Shaping a minibinder for a Planctomycetia nucleotidyl transferase domain

A tryptophan stands on a helix among several aspartates, next to a valine-rich strand. This is the site on our target, a polymerase nucleotidyl transferase domain-containing protein from Planctomycetia. All structures here are computer models, and every binding outcome is predicted from them rather than measured.

Target: MLPQFDENGYLPPGIHRCEVDEIVKRFGTGSPEREVETQELLDFIEWARRAGIRRLVINGSFATGKAAPNDVDIVVLPGADYPRGENACTEEESRWPFLQIVVAVDDDDLQTWALEDFGTDRTQLKKGVVEVSL

Starting binder, 72 residues: SKEREEFKRIYKESAKTLLKLYYRGVITKEEYRSFVKALRVIRDMFDLEALKELGEFFKEMLEEAEKEEAKQ

Computed backbone of the complex, before any changes:
């Protein structure tokens, strides 16, 4: 179960693992933006499972208490065959206009994206991110 | 718009080429991370000229690597 937001609307620092149903319950309502973004996110998660993505981390303002985030920031860690999939990278942006996707190249890279690059805001405050169980 | 569609197409191709450069060993992980960050800045600015320049740079690196492999 995801922890409560702090006074800045952030999850506590760290990577918080949860099931997709908890993502929908916690982040999928409250504005039309969140509803549309969540539908795209659900479609992407189904695709990611078929594509052999090993880890999927949601971050940015979507993973906060902000009422109407403009997009969903995502970092994925693919399985061994992902870069060779002819449609993997070419379909990401055209299918999911609200998703902003970064491909991490190993577990250390994913940790750095999640905890350092996306785990802080522009004022250097630390915030948590969410990893979806695949 | 047609300009937004062109930007998205080039961005996607550039990101794909960048991944290939890493997996082929042409660039290091630190270089890969730096280039990903550069692409994201260019995207946030919607700077098509900068995107085209960076994308061509990636393509040239990949083409050079393929030529060197062909000589072996």
């Amino acid at each position: 179960m995801l922890p409560q937001f702090d006074e800045n609307g952030y999850l506590p620092p760290g990577i918080h693992r949860c099931e997709v149903d908890e993502i929908v319950k916690r982040f999928g309502t409250g504005s039309p933006e969140r509803e549309v973004e969540t539908q795209e996110l659900l479609d992407f998660i189904e695709w990611a499972r078929r594509a052999g993505i090993r880890r999927l981390v949601i971050n940015g303002s979507f993973a906060t208490g902000k009422a109407a985030p403009n997009d969903v920031d995502i970092v994925v860690l693919p399985g061994a065959d992902y870069p060779r999939g002819e449609n993997a990278c070419t379909e990401e942006e055209s299918r999911w206009p609200f998703l902003q996707i970064v491909v991490a190249v190993d577990d250390d890279d994913l940790q750095t994206w999640a905890l350092e690059d996306f785990g802080t805001d522009r004022t250097q405050l630390k915030k948590g991110v969410v990893e979806v169980s695949l | 718009s047609k300009e937004r569609e062109e930007f998205k197409r080039i961005y996607k191709e550039s990101a794909k080429t960048l991944l290939k450069l890493y997996y082929r060993g042409v660039i290091t992980k630190e270089e890969y991370r730096s280039f990903v960050k550069a692409l994201r800045v260019i995207r946030d600015m919607f700077d098509l000229e900068a995107l085209k320049e960076l994308g061509e740079f990636f393509k040239e690196m990949l083409e050079e690597a393929e030529k060197e492999e062909a000589k072996q």

The binder begins with two of its three helices against the target. From helix 1, L19 and Y22 touch target V103 and V105. From helix 2, Y32 hydrogen-bonds to the backbone of target V103, while R33, V36 and K37 surround the tryptophan, W113. Binder K29, R33, K37 and R40 form salt bridges with target aspartates. Each step modifies the best design so far, and substitutions always use binder positions.

The first step, K8N+R40A+R43M, underperforms the starting design in silico. On helix 2, alanine gives up R40's salt bridge to target D73 and its contacts with V102 and F118. Methionine still touches target Q100 but loses the hydrogen bond. N8 remains peripheral, so the lost polar contacts are the likely cost.

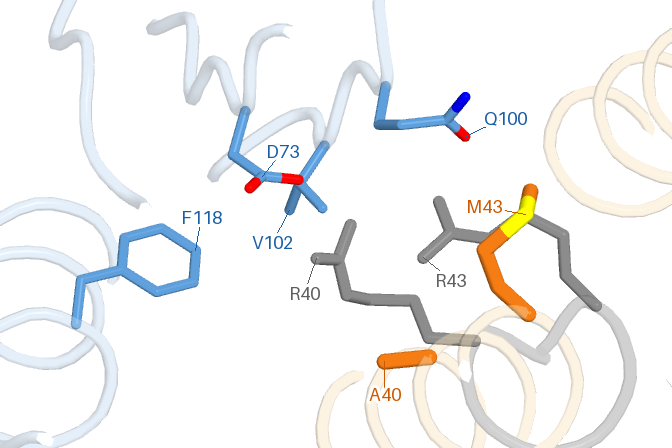
R40A and R43M near target D73, Q100, V102 and F118, with old side chains gray, new ones orange and target residues blue. Each close-up shows one of several predicted models, with close polar atoms joined by dashes; only those that persist from model to model count as bonds in the text.

With K16R+L19R+V36T, predicted affinity is far lower, and the model finds no reliable placement. L19 had rested on target C89 and V103, and V36 on V102 and W113. Putting charge and polarity into these greasy contacts plausibly matters more than exchanging one base for another beside target T90.

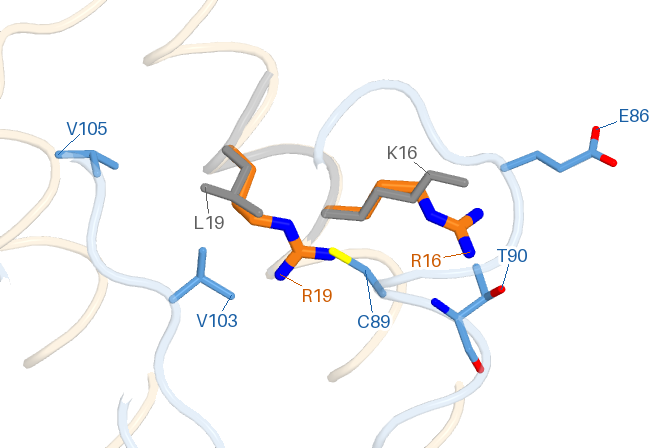
L19R and K16R overlaid near target C89, T90 and V103.

Y23L+K29Y+Y32L+R43S scores below the starting design. The binder docks differently, with Y29 and L32 against target V36. Losing the salt bridge to target D106 and the hydrogen bonds to V103 and Q100 may leave too little to hold the original position.

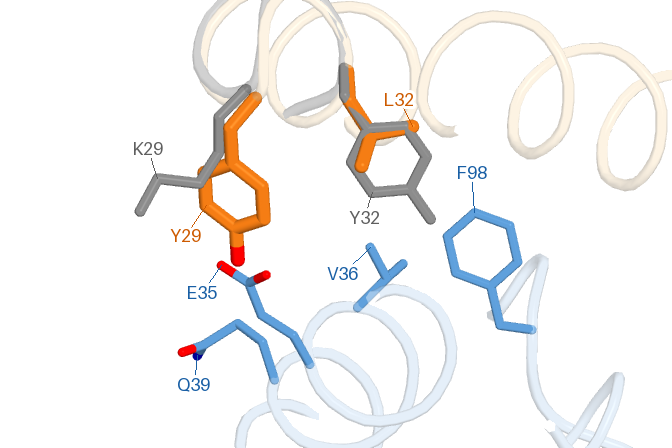
K29Y and Y32L overlaid near target E35, V36 and Q39.

The modelled interaction gets stronger with K16G+K20S+Y23W, which becomes the best design so far. Y23 had only grazed target P78, whereas the larger tryptophan lies against Y82, R84 and A88. Glycine surrenders K16's contacts, and serine brushes target G85 and E86. The broad indole ring probably helps, and its smaller neighbours may let helix 1 approach this loop.

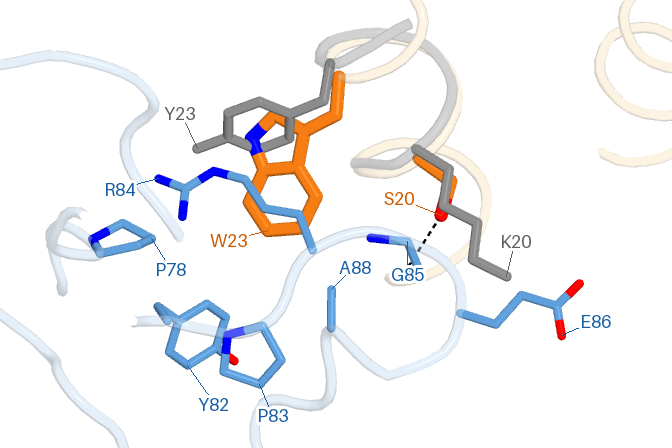
Y23W and K20S beside target Y82, R84, G85, E86 and A88.

Next, L19I+Y32F+R43K+E66K underperforms by a wide margin, leaving the docking uncertain. The substitutions at the interface look mild, but phenylalanine lacks the hydroxyl with which Y32 can bond to the backbone of target V103. Isoleucine also reshapes the contact with that valine, and lysine shortens the reach toward target Q100. Any of these could contribute.

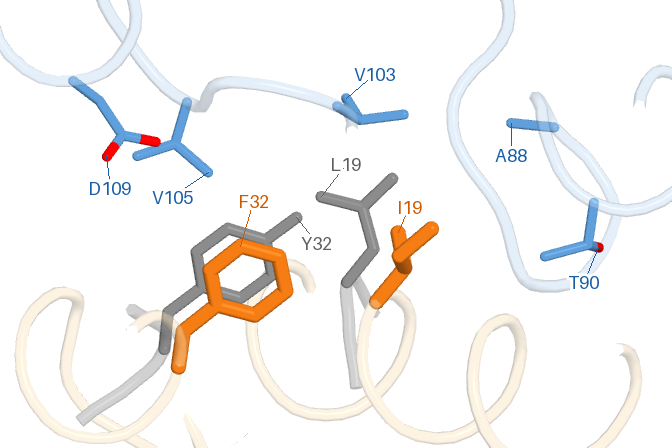
Y32F and L19I near target V103 and V105.

K8L+K12R+L19V leaves predicted affinity about level and is not kept. L8 meets target P97, and R12 trades contact with target E91 for hydrogen bonds to the backbone of E93, W96 and L99. V19 still touches target V103. The contacts do not explain why these additions bring no net gain.

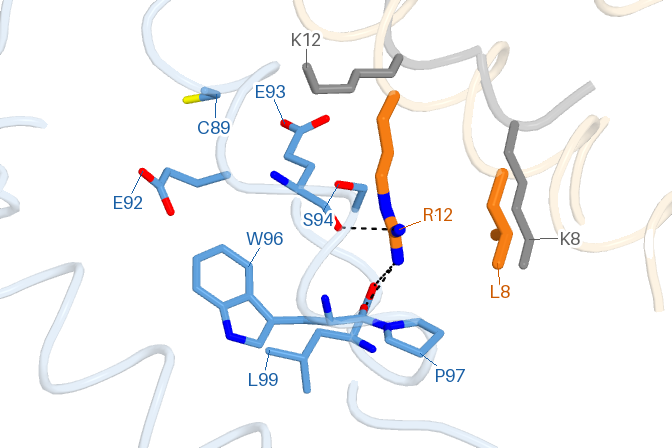
K12R and K8L near target E93, W96, P97 and L99.

For W23Q+R33M+K37R+R40H, the modelled interaction is much weaker. The binder moves elsewhere, with Q23 bonding to target E33 and N70, and H40 to E40. The ring against target Y82 is gone, as are the salt bridges these positions made to D73, D109 and D117. R37 retains its charge but finds no lasting partner.

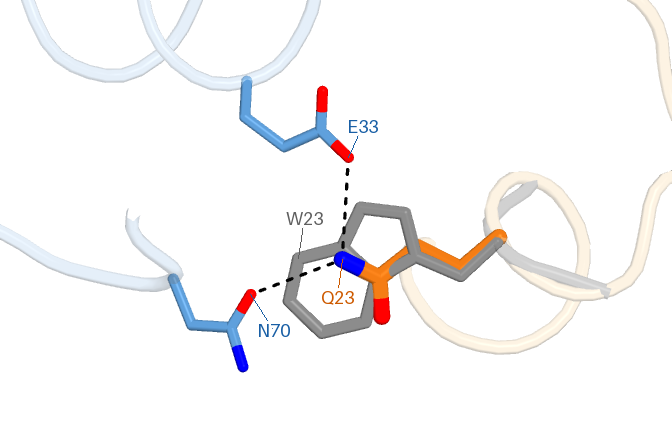
W23Q overlaid near target E33 and N70.

E5R+K12R+L19R scores far below the best design so far. New salt bridges join R12 to target E93 and R19 to E91, but the binder shifts, and Y32 loses its bond to the backbone of target V103. R5 hardly engages. Accommodating a long, charged residue at position 19 seems to disturb more than it adds.

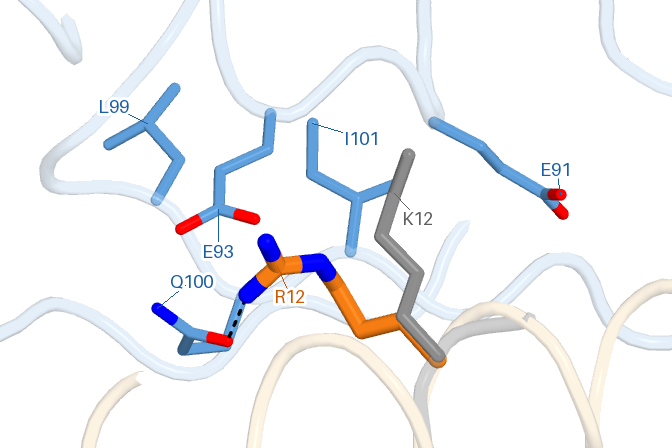
K12R overlaid near target E91, E93 and Q100.

S20G+K29M+R33Y+E66Q sharply lowers predicted affinity, and no dependable complex emerges. K29 had paired with target D106, and R33 with D109 and D117. Methionine and tyrosine offer bulk without charge, which probably suits this acidic patch poorly. Removing E66's negative charge near target E86 does not compensate.

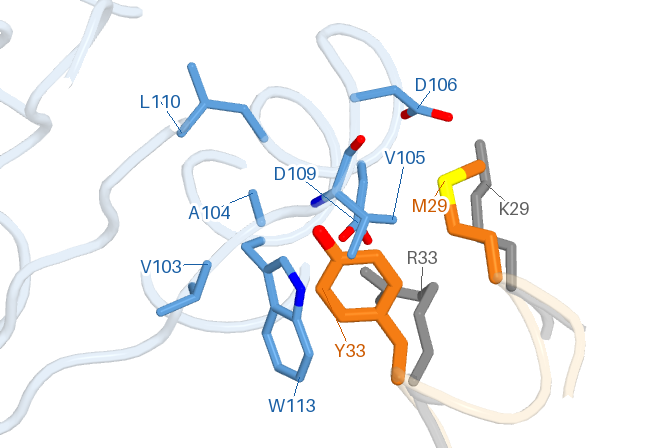
R33Y and K29M overlaid near target D106, D109 and W113.

R9Q+K29F+Y32R+R33Y falls far short in silico, with the binder's position unresolved. R9 was marginal, but the other substitutions remove those same salt bridges and the tyrosine beside target V103 and V105. An arginine at position 32 apparently cannot make up for the charges lost nearby.

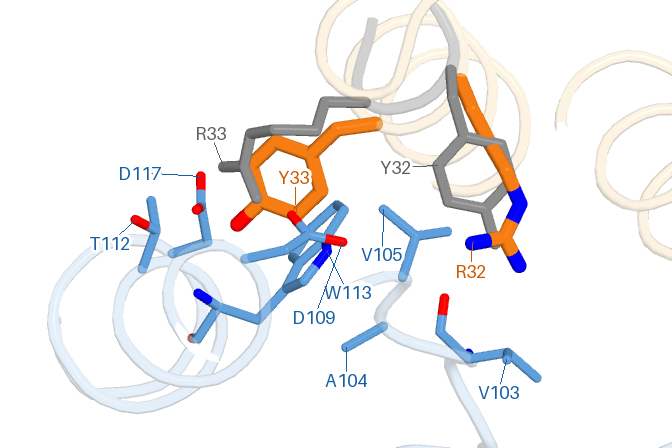
R33Y and Y32R overlaid near target V103, V105, D109 and D117.

K12R+A15K+R24K+F58L outperforms the best design so far in silico and replaces it. A15 made no lasting contact, but lysine reaches from helix 1 to touch target T90, pair with E93 and hydrogen-bond to the backbone of I101. R12 lies along target E93 and S94, while K24 and L58 stay clear of the interface. Since K12R also appeared in steps that brought no gain, K15 is the likelier contributor, though it is never tested alone.

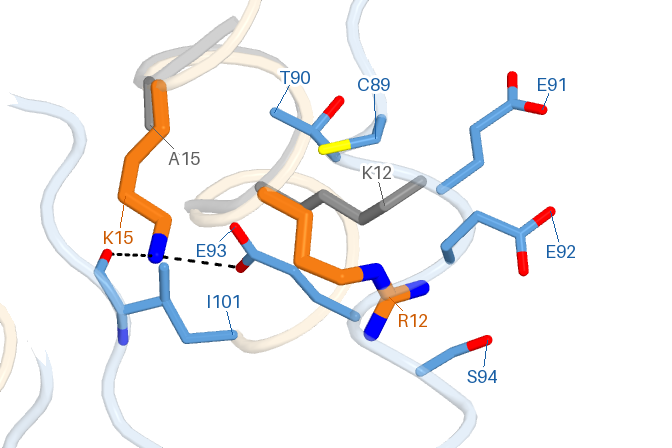
K12R and A15K near target T90, E93, S94 and I101.

Predicted affinity is higher with V36I+L48M+E66K, and all three are carried forward. I36 stays against target W113 but no longer contacts V102, and binder W23 settles against target Y82. M48 and K66, on helix 3, make no steady contact. Isoleucine may fit the indole better, or K66 may complement the acidic target from a distance; the contacts do not settle it.

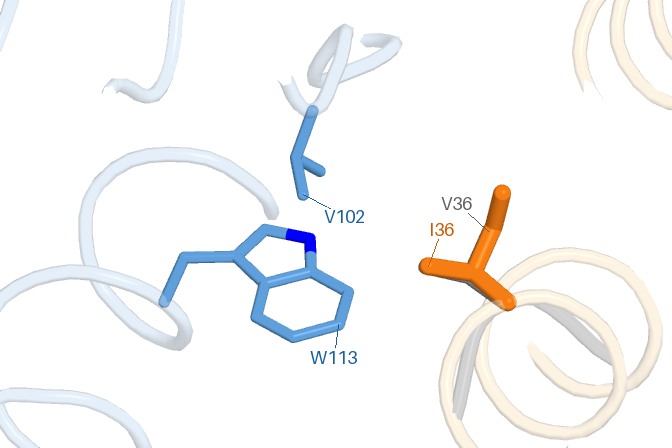
V36I beside target V102 and W113.

L19A+S20R+Y32F makes the modelled interaction far weaker, with no trustworthy docking. Alanine withdraws most of the side chain covering target V103, and phenylalanine removes the hydroxyl beside its backbone. Arginine may also crowd the loop where S20 now hydrogen-bonds to target N87.

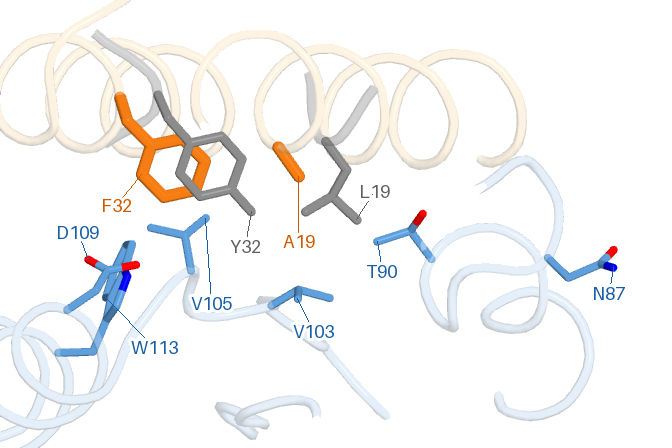
Y32F and L19A near target N87, V103 and V105.

K15Y+Y22F+R33L scores far lower, and the model cannot place it with confidence. Tyrosine cannot reproduce K15's salt bridge to target E93, nor leucine those of R33 to D109 and D117. F22 keeps the ring that lay on target V105, so the lost charges are the stronger suspects.

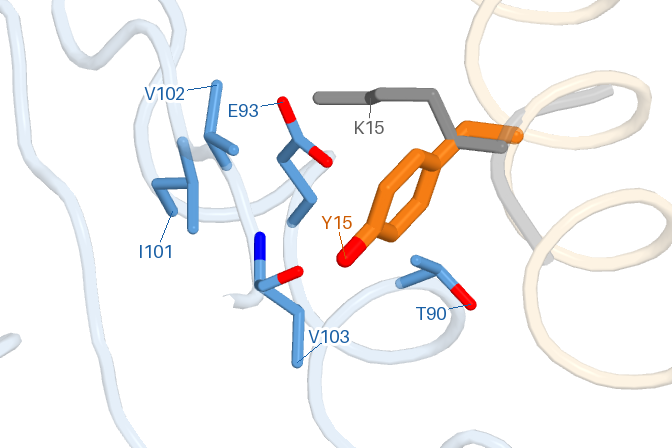
K15Y overlaid near target T90, E93 and I101.

With R12I+K15R+I36V, predicted affinity is lower. Yet I12 still touches target E93 and S94, R15 retains the bonds to E93 and I101, and V36 meets W113. The contacts offer little explanation, although one positive charge near target E93 is gone and position 36 is smaller.

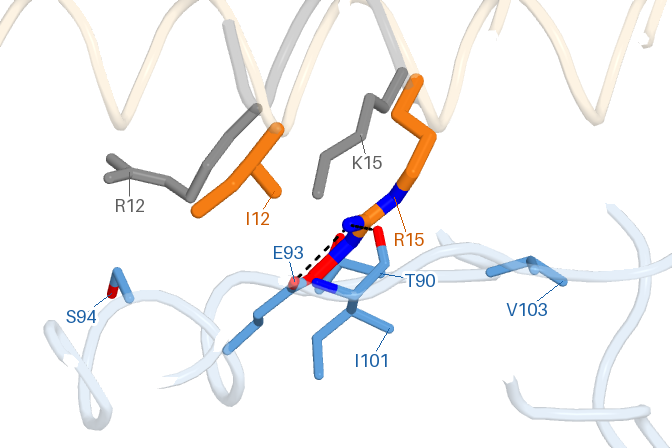
K15R and R12I near target T90, E93, S94 and I101.

W23Y+R33E+I36V+R40Y underperforms heavily in silico and yields no convincing complex. Glutamate puts a negative charge where R33 faced target D109 and D117, which should repel them. Tyrosine at position 40 cannot form the salt bridge to target D73, and smaller side chains replace those against Y82 and W113.

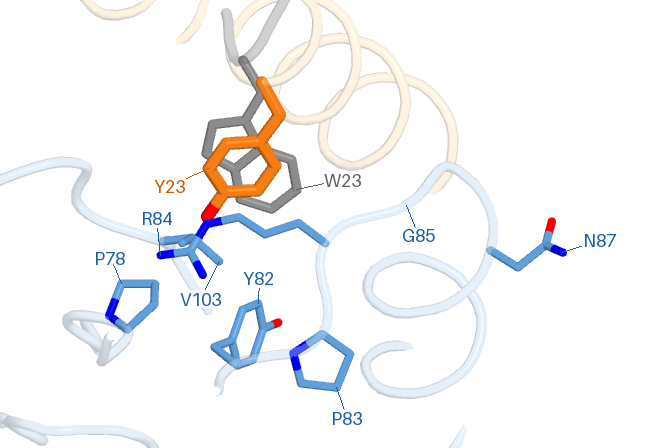
W23Y near target Y82, P83 and R84.

The best design overall carries K12R+A15K+K16G+K20S+Y23W+R24K+V36I+L48M+F58L+E66K. Its predicted affinity is far higher than that of the starting design, and its interface is modelled with confidence.

Final binder: SKEREEFKRIYRESKGTLLSLYWKGVITKEEYRSFIKALRVIRDMFDMEALKELGEFLKEMLEEAKKEEAKQ

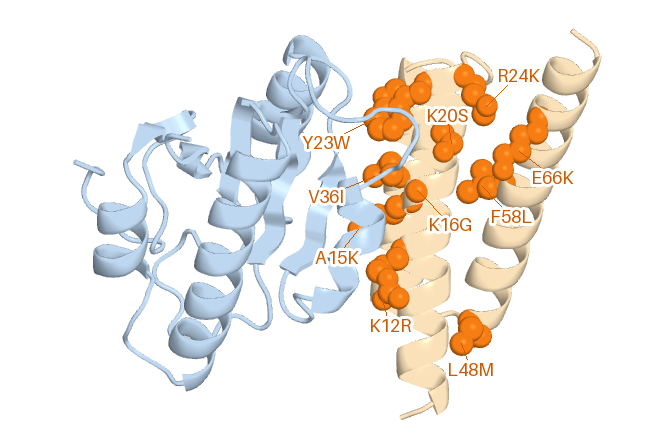
The whole final complex, with the target pale blue, the binder pale orange and side chains that differ from the start as orange spheres.

Because the substitutions come in groups, preferences at single positions remain inferences. On binder helix 2, the predictions favor positive side chains facing the target's aspartates: K29 at D106, R33 at D109 and D117, K37 at D117, and R40 at D73. Among them, they favor Y32 bonded to the backbone of target V103, I36 against W113, and R43 bonded to Q100.

On helix 1, they favor R12 and K15 near target E93, an aliphatic residue such as leucine or valine at position 19 against V103, and Y22 over V105. Small residues at positions 16 and 20 bond to target N87, while W23 lies against Y82 and R84. The predictions argue against neutralizing or reversing the charges at positions 29, 33 and 40, placing arginine at 19, or replacing the tyrosine at 32, even with phenylalanine.